The binder covered a surface of a YbgC/FadM family acyl-CoA thioesterase made up of an exposed β-strand, a neighbouring helix and the loop leading into that helix. The surface offered both backbone groups for strand pairing and aromatic side chains for nonpolar contact. All structures and outcomes described here were model-based predictions, untested by experiment.

Target sequence: MSEACDFFLPVRVYIEDTDAGGIVFYANYLKFMERARTERIRSLGFPRLETLNPDVLFVVHSLSVRYHGPARLDDLLHVTADMTGLGRTWMDFEQTVLRPEDGAVLTRGQVRVACIDRERQRPVAMPATLRAALQPIIKEPVA

Starting design, a 75-residue minibinder: GKYDFLPPFAPASPSRKDPFPYDVTLEIIFPDGSSAVMKIKGGKKPSYYLEFPDGSVKPLTKEEFERIAAIFQRQ

Folding the sequences together gives this model.
Amino acid sequence: MSEACDFFLPVRVYIEDTDAGGIVFYANYLKFMERARTERIRSLGFPRLETLNPDVLFVVHSLSVRYHGPARLDDLLHVTADMTGLGRTWMDFEQTVLRPEDGAVLTRGQVRVACIDRERQRPVAMPATLRAALQPIIKEPVA
Amino acid sequence: GKYDFLPPFAPASPSRKDPFPYDVTLEIIFPDGSSAVMKIKGGKKPSYYLEFPDGSVKPLTKEEFERIAAIFQRQ
């Protein structure tokens, strides 16, 4: 993946994403980030991870988020999904929710995704073809 | 186990009444540069907390957590 063309998912904030006061409900940023991770993986040639190996689940292990300012109804957001670490049974993302109109960074998140066996729900190696596709796109974390 | 509620590859919807199956840390930055930290200890029955600057925590119901987070984000 070329580092000159950074991946992002454009997201328009709709009324359903907001609370009565017109700002995005905190949990919906997590949904936007999840969609961005999904689309990043799709762009590498993996549109449905469950068809790659149905015995393996990819689940969020842990997530931390810093909120710097609210997104509002009708905002256009750019949501990144930068891979910052890769192990045998996990992948780490650093994600930013940016509003390009004014350049505001609204949210930064760090997400660990674990690869687990569906039946036993214990860590398991991710499929080798996926791991090979992820290795070249790893970026150094931003402090 | 901890992942019993996770649908395979379907997006979790944290904005619904579904449990949070994973740990979440939220840090909300206020205009004056101070912050509030709120945490979810994930699982079948998630626990919700407000963390104070000295590291102590106040347990919250899910509804209190959601309300407080919304209040903090509006500041």
């Amino acid at each position: 993946m070329s580092e000159a063309c950074d991946f992002f998912l454009p997201v328009r904030v709709y009324i359903e994403d907001t609370d009565a006061g017109g700002i995005v409900f905190y949990a919906n940023y997590l949904k936007f980030m999840e969609r961005a991770r999904t689309e990043r993986i799709r762009s590498l040639g993996f549109p449905r991870l469950e068809t790659l190996n149905p015995d393996v689940l990819f689940v969020v292990h842990s997530l931390s988020v810093r909120y710097h300012g609210p997104a509002r109804l009708d905002d256009l957001l750019h949501v990144t999904a930068d891979m910052t670490g890769l192990g045998r049974t996990w992948m780490d993302f650093e994600q930013t929710v940016l509003r390009p109109e004014d350049g505001a960074v609204l949210t930064r998140g760090q997400v660990r995704v674990a690869c687990i066996d569906r039946e036993r729900q214990r860590p398991v190696a991710m499929p080798a073809t996926l791991r090979a596709a992820l290795q070249p796109i790893i970026k150094e974390p931003v402090a | 186990g901890k992942y019993d509620f996770l649908p395979p590859f379907a997006p979790a919807s944290p904005s619904r009444k579904d449990p949070f199956p994973y740990d979440v840390t939220l840090e909300i930055i206020f205009p004056d540069g101070s912050s509030a930290v709120m945490k979810i200890k994930g699982g079948k029955k998630p626990s919700y907390y407000l963390e104070f600057p000295d590291g102590s925590v106040k347990p919250l119901t899910k509804e209190e957590f959601e309300r407080i987070a919304a209040i903090f984000q509006r500041q």

In the starting model, the binder's first strand extended the target's sheet, with D23, T25, E27 and I29 forming backbone hydrogen bonds along target L63, V65 and Y67. The binder's helix lay against target I23, F25 and Y26, while its long N-terminal loop reached target E34, L49 and V59. This design was the first lead, and each variant was made from the current lead by replacing binder residues.

## Variant 1

Together, F9L, D23N, E27D and F65N appeared strongly detrimental to predicted binding. No reliable arrangement of the complex emerged. In the lead, F9 had touched target L49, D23 had paired with target L63, E27 had formed a salt bridge with target R66, and F65 had rested on target Y26. Losing two aromatic rings and shortening the acid could each have contributed.

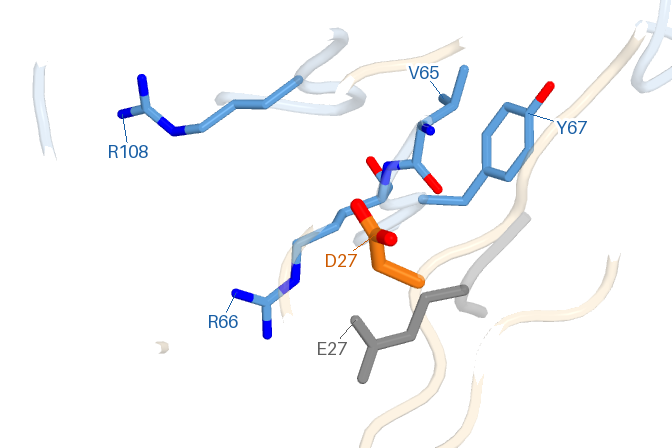
E27D, overlaid on the earlier design's pose near target V65, R66, Y67 and R108, with the old side chain gray, the new one orange and target residues blue. Each close-up shows one of several predicted models, with close polar atoms joined by dashes; only those that persist from model to model count as bonds in the text.

## Variant 2

The Y3F, L6W, E27F and I29V variant looked like a far worse binder than the current lead, and its predicted placement was uncertain. Y3 and L6 had both contacted target V59, and I29 had lain against target Y67 and H68. Phenylalanine at 27 could not reproduce the salt bridge to target R66, one plausible cost among several.

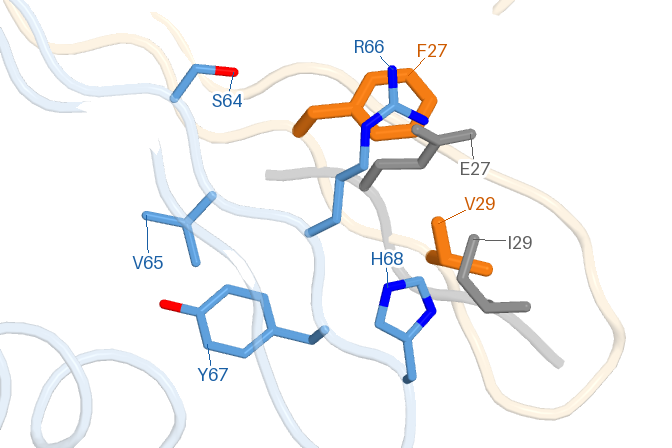
E27F and I29V beside target S64, V65, R66, Y67 and H68.

## Variant 3

With Y22H and R74M, the design was predicted to be a much poorer binder than the current lead. The model could not place it with confidence. Y22 had covered target V60 and L63, for which histidine offers a smaller, more polar ring, and R74 had touched target I23. Either replacement might have been responsible.

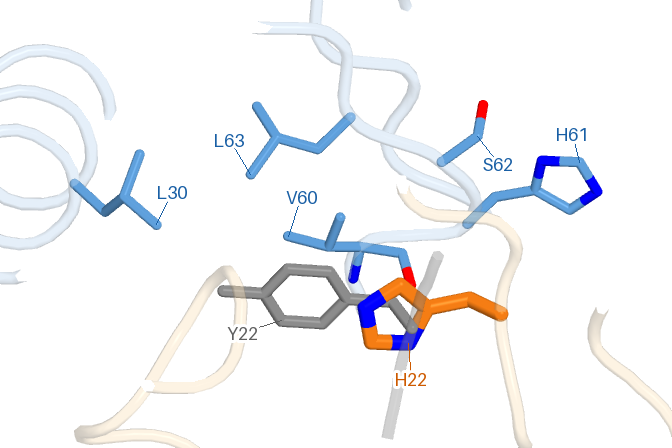
Y22H beside target L30, V60, H61, S62 and L63.

## Variant 4

The modelled interaction of the D23A, I29V, A70E and Q73S variant lost much strength against the current lead, leaving no dependable binding geometry. Alanine and valine could in principle have preserved the strand's backbone bonds. In the helix, however, A70 had grazed target D19 and I23, so glutamate there may have met a like charge, while serine had less reach than Q73 toward target Y26.

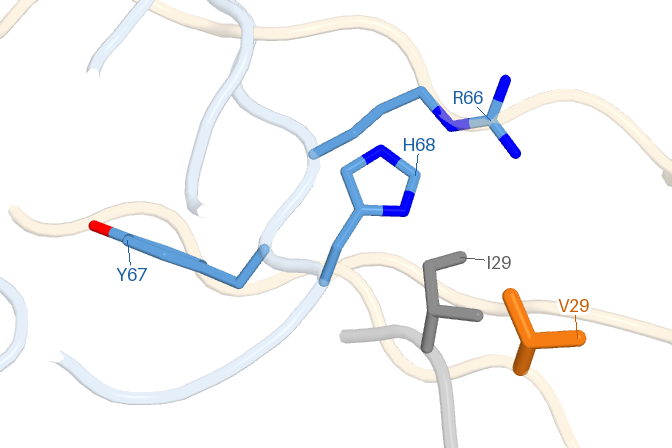
I29V, overlaid on the earlier design's pose near target R66, Y67 and H68.

## Variant 5

The combination of Y3G, E27D, F65M and R74K appeared highly detrimental in the predictions. Again the binder found no well-defined position. Glycine removed the ring that had met target V59, I116 and Q121, and lysine replaced the arginine beside target I23. Like variant 1, this one shortened the acid facing target R66 and removed the ring facing target Y26, making both changes suspects.

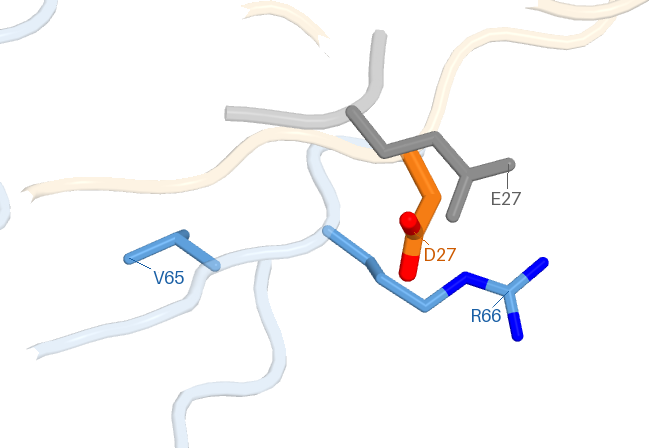
E27D, overlaid on the earlier design's pose near target V65 and R66.

## Variant 6

The I28F and I29V variant looked like a better binder than the current lead in the model, and took its place. F28 kept the contact with target Y67, now pairing two aromatic rings. V29 gave up side-chain contact with that tyrosine but retained the backbone bond and its contact with target H68.

Elsewhere, binder Q73 gained contact with target I23 and hydrogen bonds to the backbone of target V24 and Y26, while binder D4 lost its bond to target Q121. Neither replacement was isolated, but I29V was evidently tolerable here, despite its presence in variants 2 and 4.

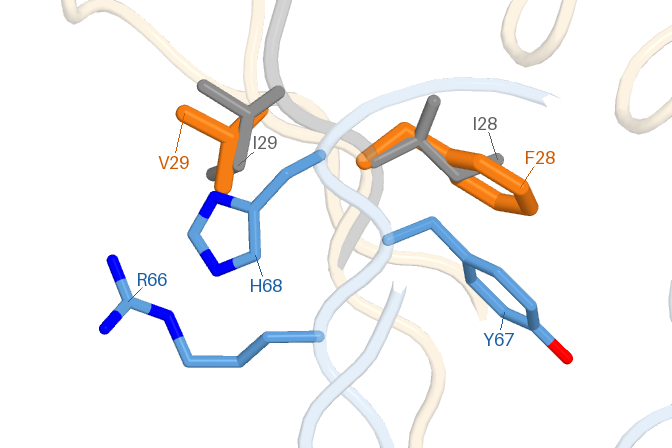
I28F and I29V beside target R66, Y67 and H68.

## Variant 7

P7S and F65L gave what was computed to be a far poorer binder than the current lead. Position 7 had no lasting target contact before or after, but L65 lost the hold of F65 on target Y26. The binder shifted, and its E66 and A69 left target F25 and Y26. New contacts from binder F28 and F72 apparently did not compensate for the loosened helix.

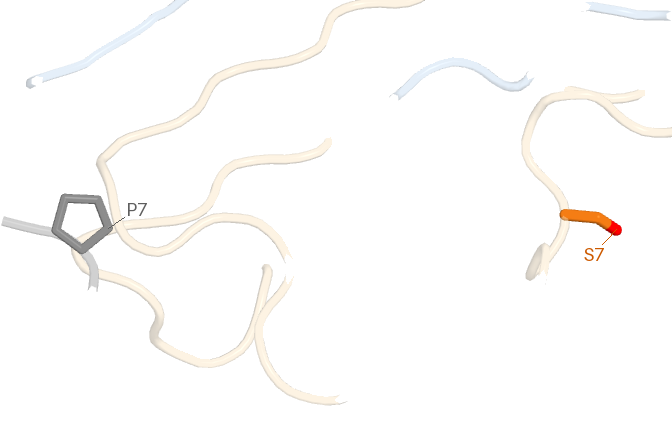
P7S, with the old binder overlaid on the new pose and no target residue close enough to draw.

## Variant 8

With P21L, S47R, E66D and R74H, the predicted interaction gained strength over the current lead, and all four replacements were carried forward. D66 stayed against target F25 and added a hydrogen bond to target Y26. H74 exchanged the salt bridge that R74 had by then formed with target D19 for a hydrogen bond, and nestled against target D19, G21 and I23. The shorter side chains may have suited this close approach.

L21 only brushed target H61, and position 47 remained out of contact. As the binder shifted, its Y22 moved from target V60 and L63 to H61, its D23 gained backbone pairing with H61, and its V24 met L63. The gain could not be assigned to one replacement.

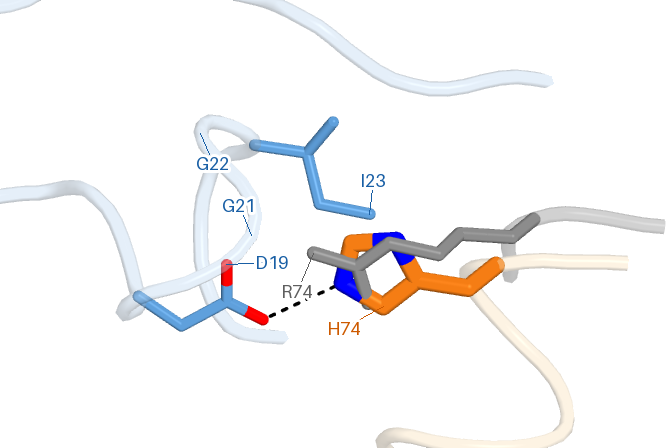
R74H beside target D19, G21, G22 and I23.

## Variant 9

D18Y and Y22P appeared inconsequential for predicted binding, so the lead was retained. Position 18 traded a glancing contact with target Q121 for one with target L57. Proline at 22 kept contact with target H61 and added V60, suggesting that this lead did not need an aromatic ring there.

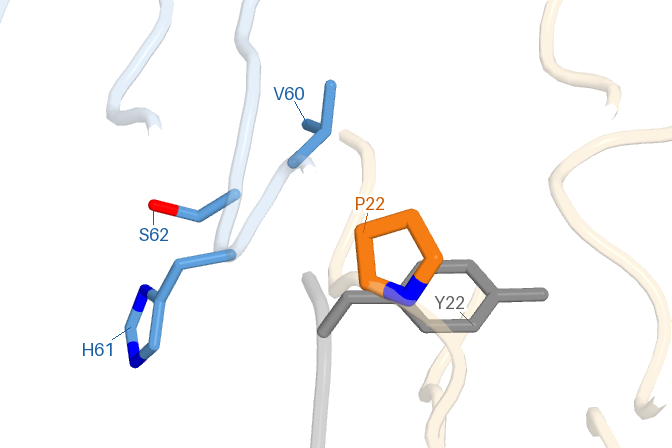
Y22P beside target V60, H61 and S62.

## Variant 10

In the model, the S15D and D18Y variant looked like neither a better nor a worse binder than the current lead. Position 15 stayed clear of the target, and Y18 lost the faint contact of D18 with target Q121. Both loop positions seemed peripheral.

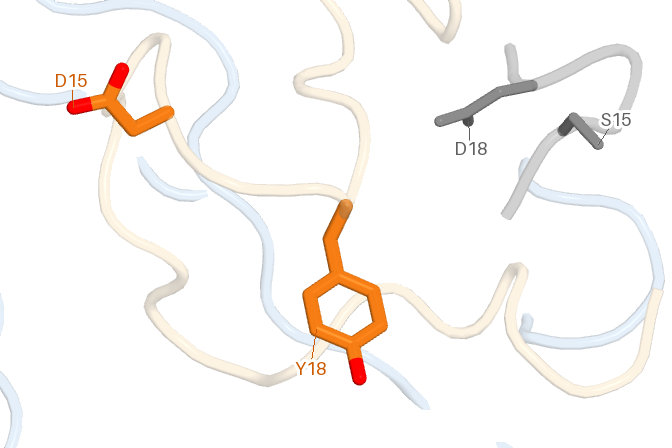
S15D and D18Y, with the old binder overlaid on the new pose and no target residue near enough to draw.

## Variant 11

D18S and A70G left the binder predicted to be on par with the current lead. Marginal contacts with target Q121 and F25, respectively, disappeared. Binder D23 and V24 lost their links to target H61 and L63, respectively, while binder F20 and Y22 gained nonpolar contacts, perhaps an even exchange.

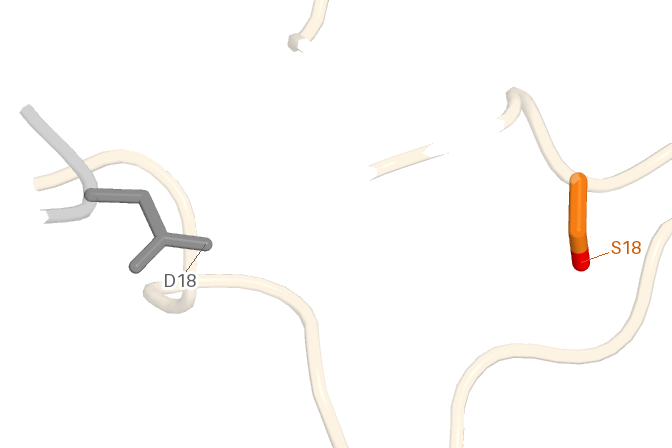
D18S, with the old binder overlaid on the new pose and no target residue close enough to draw.

## Variant 12

The computed interaction of the Y3W, F20V, D66F and H74L variant fell far short of the current lead's. Position 3 had no stable contact either way, but V20 lost the contacts of F20 with target H61, A114 and I116. F66 merely skimmed target Y26, and L74 retained only target I23. Neither could supply its predecessor's hydrogen bond, and binder F65 also left target Y26. Added hydrophobicity apparently could not replace a specific polar fit.

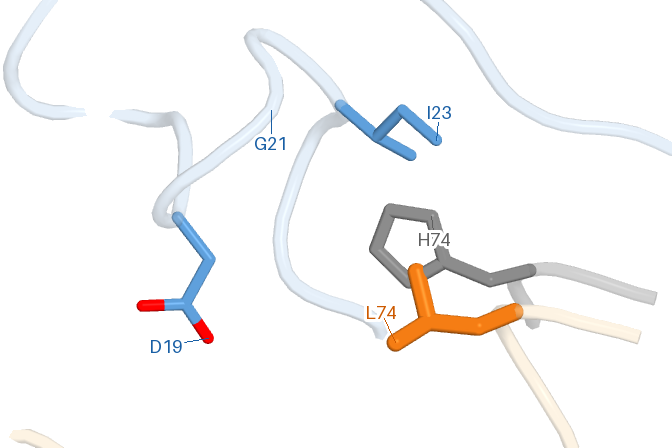
H74L beside target D19, G21 and I23.

## Variant 13

F5I, F9Y, D18G and F65L together appeared severely detrimental to modelled binding. Positions 5 and 18 had little or no contact before or after. F9 had sat among target R37, I41, F58 and V113, but Y9 made no persistent contact, possibly because its hydroxyl fitted poorly there. As in variant 7, L65 lost target Y26, and binder residues 66 and 69 came away with it.

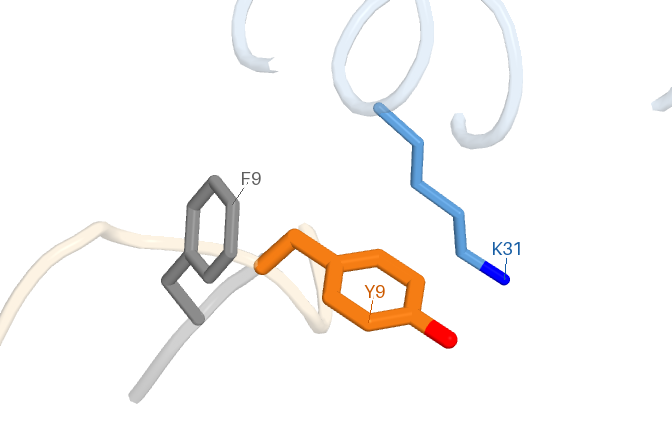
F9Y, with the old binder overlaid on the new pose and target K31 drawn.

## Variant 14

The S13N and D18Y variant looked no better and no worse than the current lead in predicted binding. Position 13 remained off the interface, and Y18 skirted target Q121 much as D18 had. Binder F9 picked up target V60 without evident benefit.

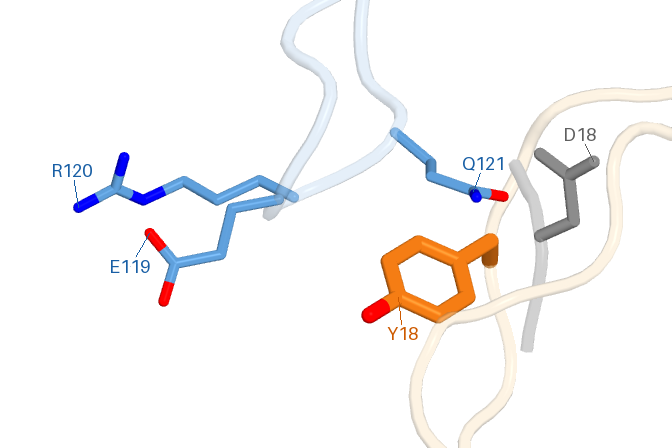
D18Y beside target E119, R120 and Q121.

## Variant 15

With S13N and S15D, the binder was expected to match the current lead. Neither position engaged the target before or after, as would suit polar residues facing solvent. Binder Y22 slipped off target H61 at no apparent cost.

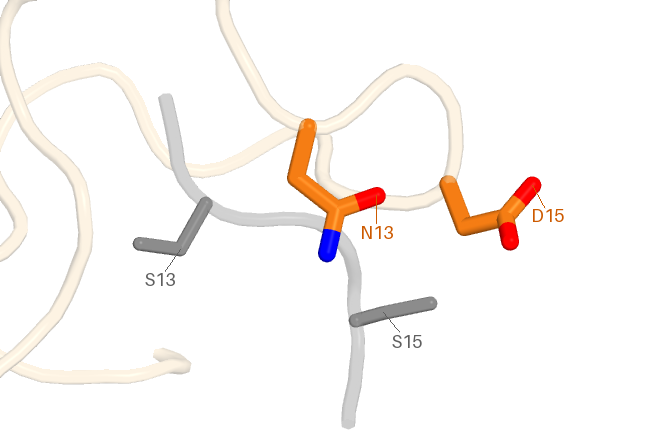
S13N and S15D, with the old binder overlaid on the new pose and no target residue near enough to draw.

## Variant 16

The predicted interaction of the F9W, D18Q, A69I and H74S variant lost strength against the current lead. W9 kept the contacts of F9, reached target L49 and M91, and hydrogen-bonded to target T38. I69 stayed on target Y26, and Q18 made no lasting contact. S74, however, lost target D19, G21 and I23, and the binder's strand lost its pairing with target H61. These losses may have outweighed the fuller pocket, although tryptophan itself could have displaced the binder.

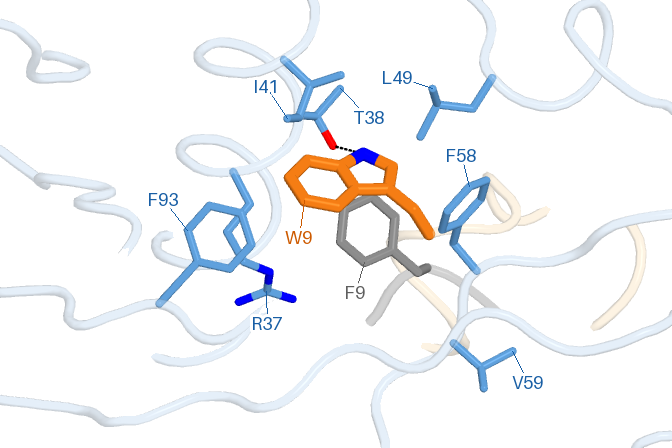
F9W among target R37, T38, I41, L49, F58, V59 and F93.

## Variant 17

F5I and S15D appeared neutral for computed binding. Neither site held the target steadily in either design, and the only contact gained was between binder Y22 and target V60. F5I was therefore an unlikely cause of the drop in variant 13.

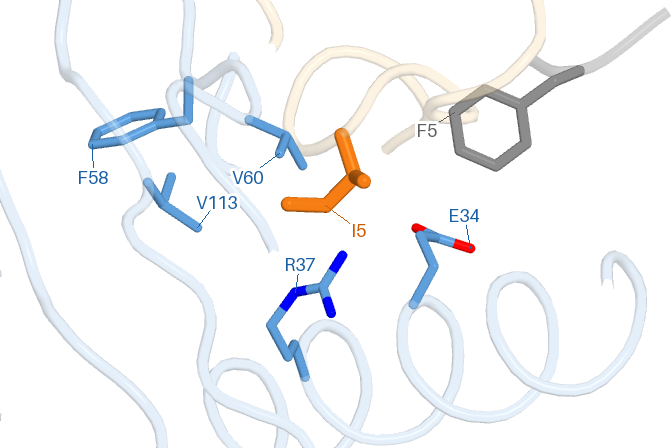
F5I, with the old binder overlaid on the new pose and target E34, R37, F58, V60 and V113 drawn.

## Variant 18

The Y3R and P8K variant looked, in the model, about as good a binder as the current lead. Position 3 remained unengaged, and K8 lost the light contacts of P8 with target E34, F58, V59 and V60. These two loop sites seemed to tolerate positive charge.

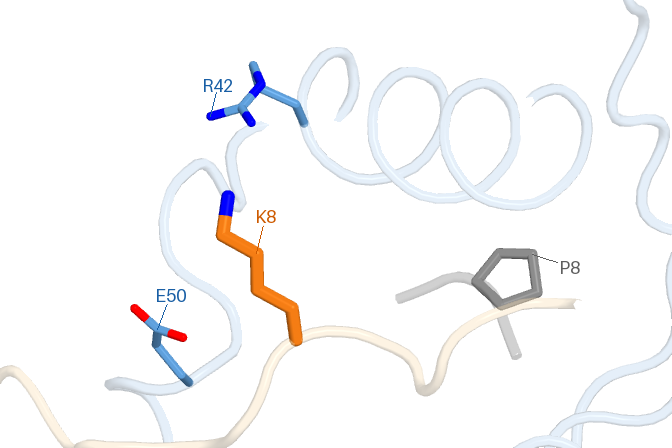
P8K, with the old binder overlaid on the new pose and target R42 and E50 drawn.

## The resulting design

Variant 8 was the best overall, carrying I28F, I29V, P21L, S47R, E66D and R74H. It was predicted to bind far better than the starting design, with a confidently modelled interface.

Final sequence: GKYDFLPPFAPASPSRKDPFLYDVTLEFVFPDGSSAVMKIKGGKKPRYYLEFPDGSVKPLTKEEFDRIAAIFQHQ

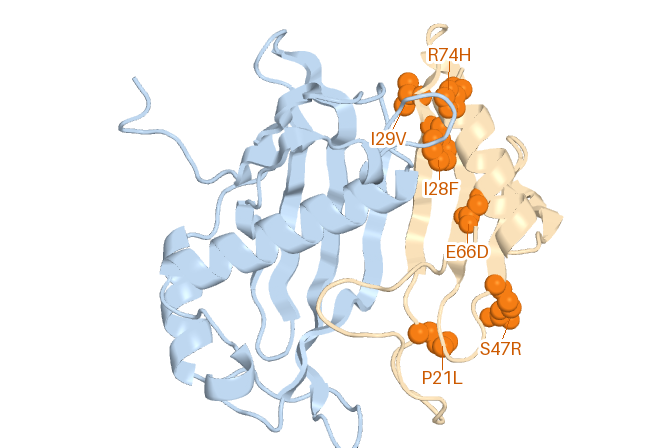
The final complex, with the target pale blue, the binder pale orange and side chains differing from the start as orange spheres.

## What the target asked of a binder

The predictions favored a binder strand, residues 23 to 29, paired along target H61 to Y67. Glutamate at 27 reached target R66, phenylalanine at 28 met target Y26 and Y67, and valine sufficed at 29.

On the binder's helix, they favored F65 and A69 against target Y26, with D66 and Q73 supplying hydrogen bonds nearby and H74 fitted against target D19, G21 and I23. In the binder's loop, F9 occupied the largely nonpolar site at target I41, F58 and V113, and F20 covered target H61, A114 and I116. In the final lead, binder positions 3, 5, 8, 13, 15, 18, 22 and 70 tolerated change without gain.

Because replacements always came in groups, the warnings were inferences. The predictions argued against losing the ring at binder position 65, shortening or neutralizing E27, shrinking F20, adding a hydroxyl to F9, or trading away the hydrogen bonds of D66 and H74.